The target is a bacterial sulfurtransferase of the TusA family: MEKVRAVAVTLVDARGEICPYPLIMTQRAMTARAPGERLKVLVDYPMSVEDIPRWAEGAGHRVLRVEKIGNAEWEIEIEKV

The starting design is a 66-residue helical minibinder: SREEEILRFFRDNVDDIVDFFYDNIERLSERDREMFRRYSREEVKRRYRRNPEGLRLFFMMWLRRQ

Modelled complex:
């Protein structure tokens, strides 16, 4: 129920990665998005929970959600602005 | 190419490079030390063996701060 049906959402699965690669994967995926499109980023490296939202906001994008989805796993949803 | 040679060096030496950082943890910033405290040495090695480019980037970022 949480998704807008007309909005493209791309999954970036960075679980198993550590500094700096979860951020690198997110940045590269965002370059390929059009404004209004979204990324859903999966991480299990706790520092990514701070690093990725900080980068996204600094780059002018909108962080929609940061959510713990399991033991040591988080989901970060970002809209390209 | 030089880039391929550098990546191969990191791929071939992941364990030794990770061991260097664990043995010299005081030379890392507080933020970088958090990664090495949170995971065991073997877990860090496993993750960087899977993606040695990540270790190369980490190492270059660390060098710039020295």
């Amino acid at each position: 129920m949480e998704k807008v049906r007309a909005v493209a959402v791309t999954l970036v699965d960075a679980r198993g990665e550590i500094c700096p690669y979860p951020l690198i994967m997110t940045q590269r995926a965002m370059t390929a998005r059009a404004p209004g499109e979204r990324l859903k980023v999966l991480v299990d490296y706790p520092m990514s929970v701070e690093d990725i939202p900080r980068w996204a906001e600094g780059a002018g994008h909108r962080v929609l959600r940061v959510e713990k989805i399991g033991n040591a796993e988080w989901e970060i949803e970002i809209e390209k602005v | 190419s030089r880039e391929e040679e550098i990546l191969r060096f990191f791929r071939d030496n992941v364990d030794d490079i990770v061991d260097f950082f664990y043995d010299n943890i005081e030379r890392l910033s507080e933020r970088d030390r958090e990664m090495f405290r949170r995971y065991s040495r073997e877990e860090v090695k496993r993750r960087y063996r899977r993606n040695p480019e990540g270790l190369r980037l980490f190492f270059m970022m660390w060098l710039r701060r020295q």

The site includes a target loop running through G16, E17, I18, C19 and P20 into a helix at Y21. Beside it lie D44, Y45 and a helix bearing P46, M47, E50, D51 and R54. Binder helix 2 mainly faces this second stretch, while helices 3 and 4 meet the loop.

All structures and effects on binding here come from computational prediction, not measurement. Each candidate is compared with its parent, the best design up to that point.

## Candidate 1: L57N

What does L57N, in binder helix 4, do to the design?

It ranks lower. L57 rests against target P20, whereas the asparagine variant has no reliable placement on the target. A polar amide is probably a poor partner for the nonpolar proline ring, and the parent keeps its leucine.

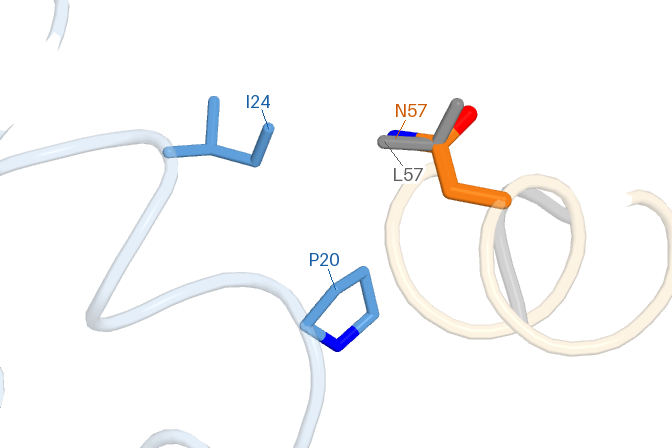
L57N is overlaid on the parent's pose, with the old side chain gray, the new one orange and target P20 and I24 blue. Only one of the repeated predictions is pictured each time, with dashes for its possible hydrogen bonds; some don't hold up in repeat predictions, and the text doesn't count them.

## Candidate 2: R47K

How does R47K, which keeps a positive charge in helix 3, fare?

The modelled interaction gets weaker. R47 lies against target G16 and I18, hydrogen bonds to the E17 backbone and forms a salt bridge with D44. With lysine the pose is uncertain, perhaps because a single amine cannot serve both polar partners as arginine's broad guanidinium does. R47 stays.

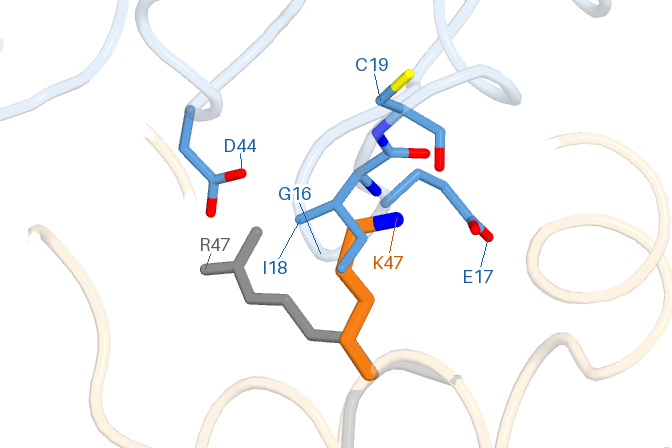
R47K is superimposed on the parent's pose near target G16, E17, I18, C19 and D44.

## Candidate 3: Y48H

What follows when Y48H puts a smaller ring in helix 3?

The candidate is a poorer predicted binder and is dropped. Y48 contacts target I18 and hydrogen bonds to the C19 backbone. The histidine variant yields no dependable complex; its shorter, more polar side chain may fail to reproduce those contacts.

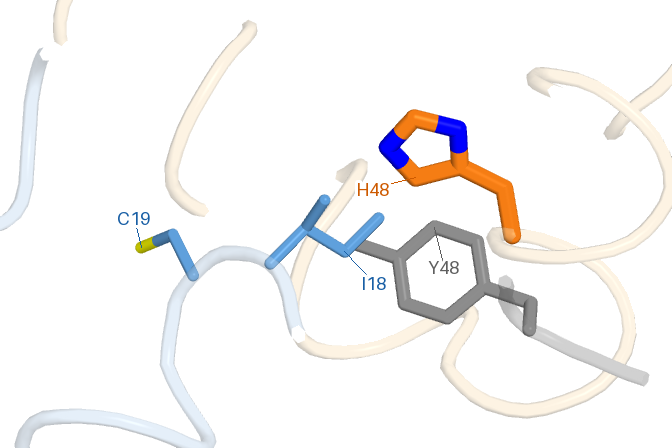
Y48H is shown with target I18 and C19.

## Candidate 4: R31T

Is R31T, in helix 2, helpful or harmful?

It is predicted to be harmful. R31 touches target M47 and forms salt bridges with E50 and D51, though it also sits near the like charge of R54. Threonine leaves the docking uncertain, suggesting that arginine's contacts outweigh that repulsion. The parent stands.

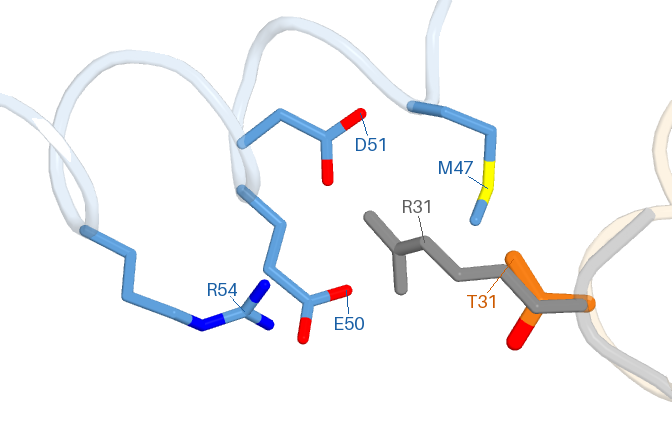
R31T is laid over the parent's pose beside target M47, E50, D51 and R54.

## Candidate 5: R31G

What if R31G removes that side chain altogether?

This also ranks lower, with no trustworthy pose, and is discarded. Glycine can destabilize a helix, but the simplest inference covering both replacements is that neither can pair with target E50 and D51.

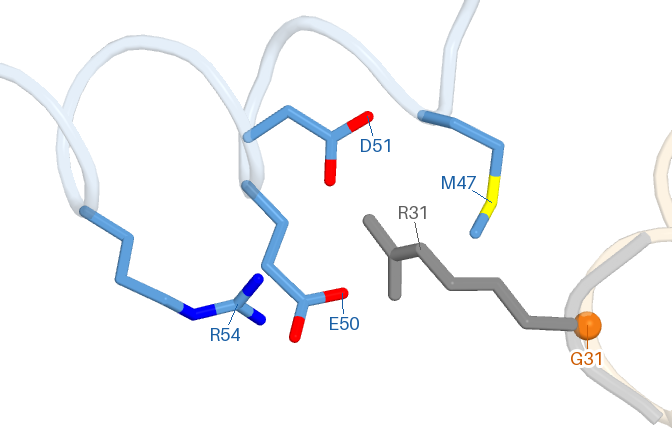
R31G appears on the parent's pose with target M47, E50, D51 and R54.

## Candidate 6: Y48M

How does the flexible, nonpolar side chain of Y48M compare with tyrosine?

The mutation is predicted to diminish binding, so Y48 remains. No convincing arrangement emerges. Methionine could in principle cover target I18, but it lacks tyrosine's ring and hydroxyl, and the hydrogen bond to the C19 backbone is a likely casualty.

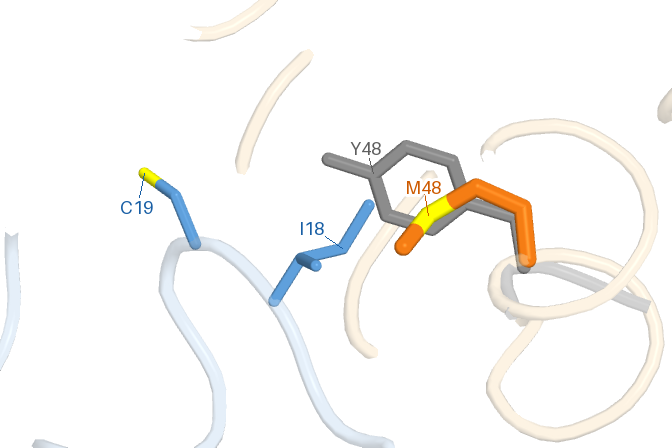
Y48M is overlaid on the parent's pose next to target I18 and C19.

## Candidate 7: R38K

Where does R38K, in helix 2, leave the design?

It ranks lower and is set aside. R38 leans on target P46 without forming a salt bridge, and the lysine variant cannot be placed with confidence. Charge alone seems insufficient; arginine's flat end may offer the proline a better surface.

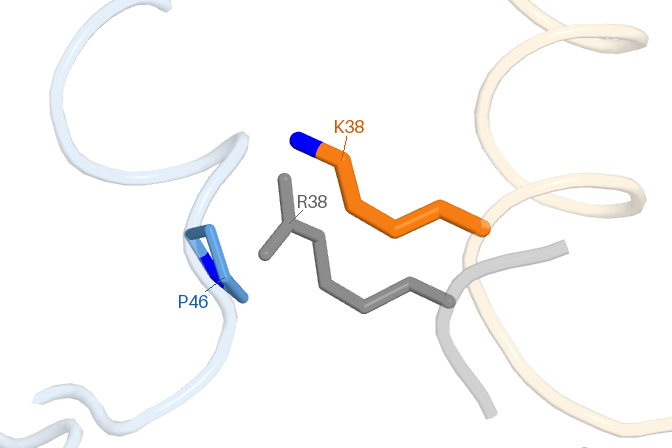
R38K is shown beside target P46.

## Candidate 8: R38W

What does R38W do at the same position?

The modelled interaction gets much stronger, and this candidate becomes the parent. W38 keeps the contact with target P46 and adds Y45. A broad, flat indole plausibly suits these rings better than either arginine or lysine.

Elsewhere, the backbone of binder M35 gains a hydrogen bond to target Y45, and binder V44 meets I18. Hydrogen bonds from binder Y39 to the target's D44 backbone and from binder N51 to E17 disappear.

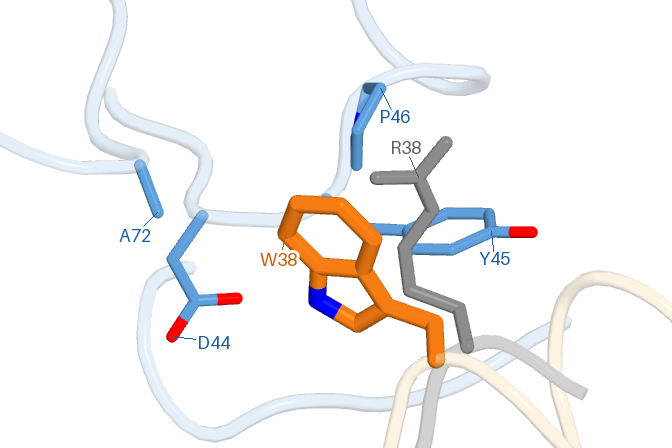
R38W is shown among target D44, Y45, P46 and A72.

## Candidate 9: G54I

What happens when G54I adds a branched side chain to helix 4?

The result is a far poorer predicted binder. G54 only grazes target C19, P20 and Y21. Isoleucine settles against Y21, while binder N51 loses its own contact with that ring. There may be too little room for bulk here, and glycine is retained.

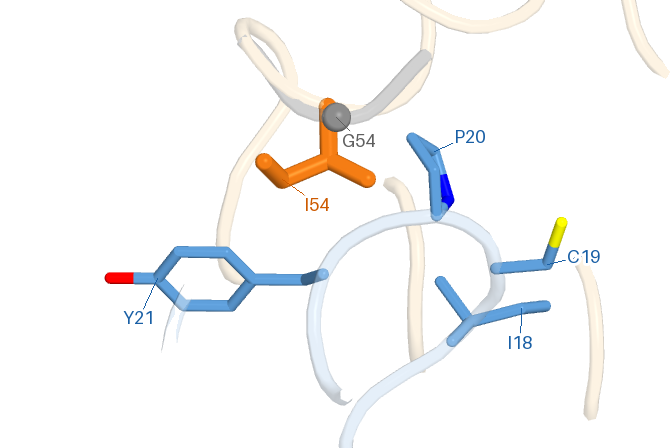
G54I is shown with target I18, C19, P20 and Y21.

## Candidate 10: E53S

Does E53S, which removes a charge from helix 4, matter?

It is predicted to be harmful and is not kept. E53 merely brushes target Y21, and serine makes no consistent contact with the target. The contacts do not explain this result.

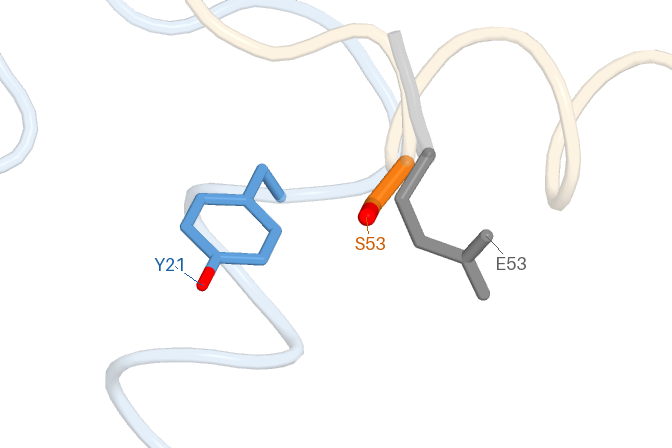
E53S is shown near target Y21.

## Candidate 11: Y39L

What is the effect of Y39L in helix 2?

It is predicted to boost binding and joins R38W in the parent. Leucine preserves tyrosine's contacts with target I18 and Y45. Binder M35 gains contact with target M47 and gives up its backbone hydrogen bond to Y45. With tyrosine's bond to target D44 already gone since R38W, a smaller nonpolar side chain may simply fit better.

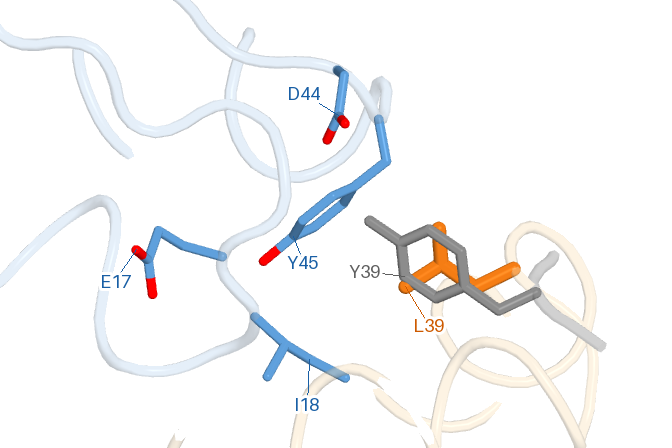
Y39L is shown with target E17, I18, D44 and Y45.

## Candidate 12: L57W

How does the design respond to a large aromatic in helix 4, through L57W?

The modelled interaction weakens, so L57 stays. Tryptophan reaches target C19 as well as P20, but binder F58 loses C19 and binder M61 loses P20. Binder W38 picks up target A72 and W74, while binder E34 comes near the like charge of target E50. The large ring appears to gain contact at its neighbours' expense.

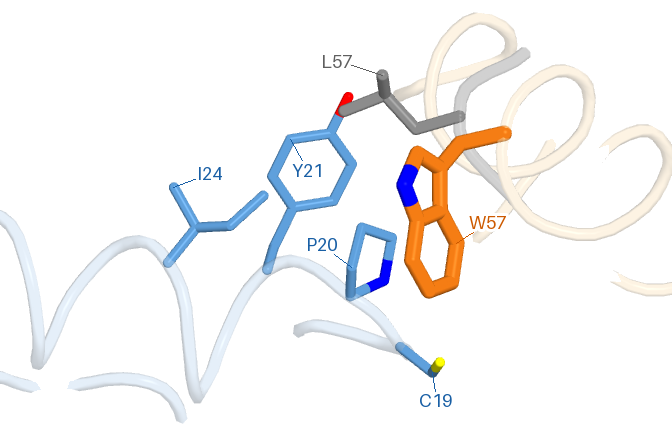
L57W is shown beside target C19, P20, Y21 and I24.

## Candidate 13: V44I

What does the extra carbon of V44I change in helix 3?

The mutation is predicted to be harmless, ranking about level with the parent, which is retained. Both side chains touch target I18, but with isoleucine, binder L39 no longer does. The added bulk may just redistribute packing around I18.

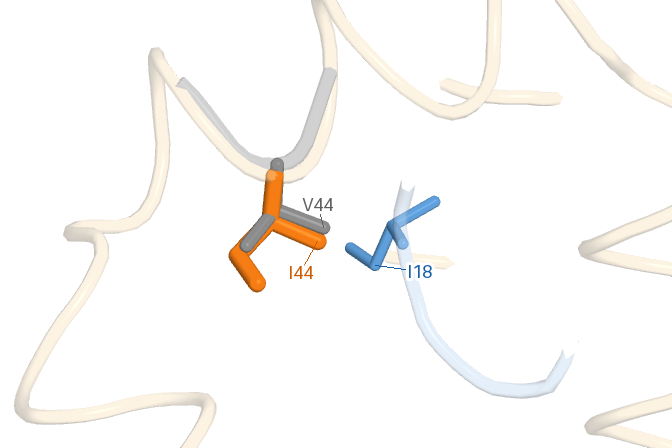
V44I is shown next to target I18.

## Candidate 14: R47T

How does R47T, a short polar replacement in helix 3, perform?

It ranks far lower, has no reliable pose and is rejected. Threonine is uncharged and probably too short to replace arginine's contacts with target G16, E17, I18 and D44. Together with R47K, this suggests that both reach and the guanidinium group matter.

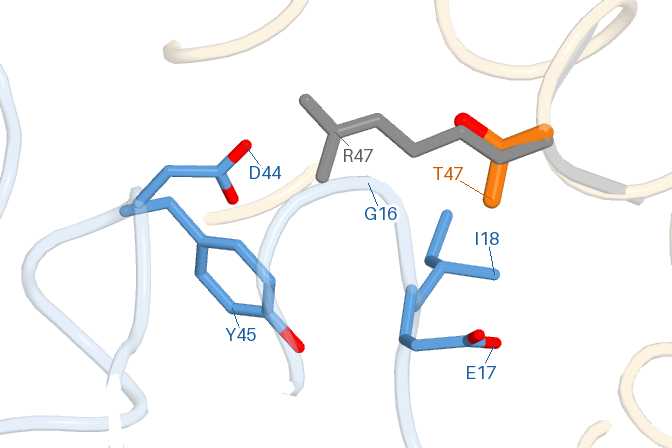
R47T is superimposed on the parent's pose with target G16, E17, I18, D44 and Y45.

## Candidate 15: F58Y

What comes of adding a hydroxyl in helix 4 with F58Y?

Predicted binding diminishes, and F58 is kept. Either ring contacts target C19, so the contacts offer no clear cause. One possibility is that the hydroxyl is partly buried without a partner.

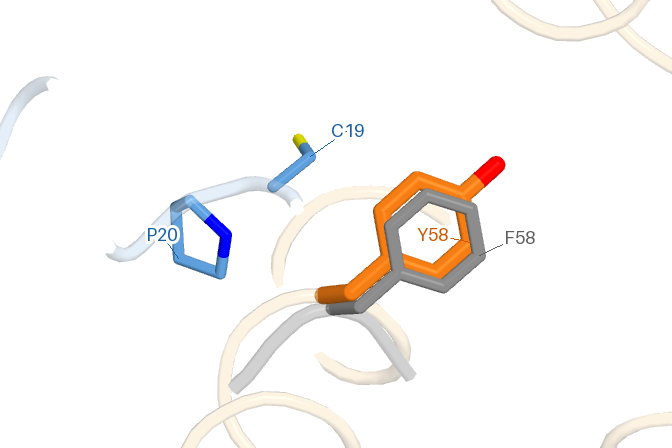
F58Y is shown with target C19 and P20.

## Candidate 16: Y48I

Where does Y48I, with a branched aliphatic side chain in helix 3, rank?

Far lower than the parent, which stands. The complex becomes uncertain. Like histidine and methionine, isoleucine presumably cannot both cover target I18 and hydrogen bond to the C19 backbone as tyrosine does.

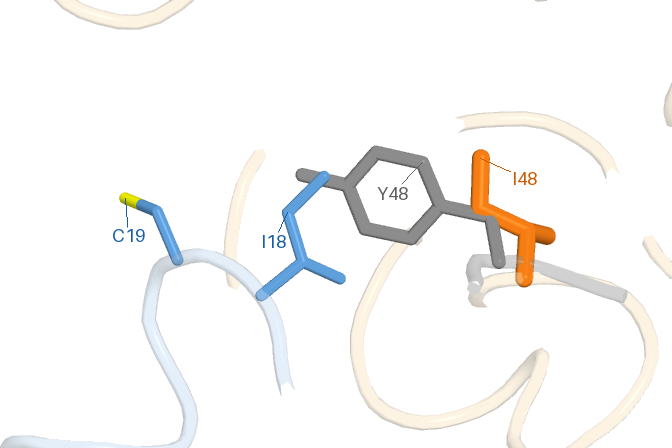
Y48I is laid over the parent's pose beside target I18 and C19.

## The resulting design

The best design carries R38W/Y39L and is a far better predicted binder than the start: SREEEILRFFRDNVDDIVDFFYDNIERLSERDREMFRWLSREEVKRRYRRNPEGLRLFFMMWLRRQ

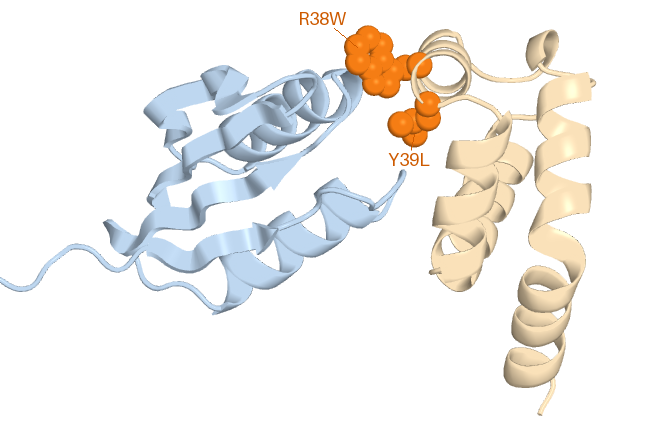
The final complex shows the target in pale blue and the binder in pale orange, with the R38W/Y39L side chains as orange spheres.

## What this target wants

The predictions favor nonpolar cover over target I18, Y45, P46 and M47. In the confidently modelled final complex, this comes from a broad aromatic at binder position 38 and leucine at 39, supported by M35 and V44. Binder L57, F58 and M61 extend the cover across target C19 and P20.

They also favor specific polar anchors on the binder: arginine at 31 for target E50 and D51, arginine at 47 for D44 and the E17 backbone, and tyrosine at 48 for the C19 backbone.

The changes to avoid, by these predictions, are shortening those anchors, using lysine at 38 or 47, adding polarity at 57 or 58, and adding bulk at 54 or 57, close to the target loop. Glutamate is also preferred to serine at 53, for reasons the contacts leave open.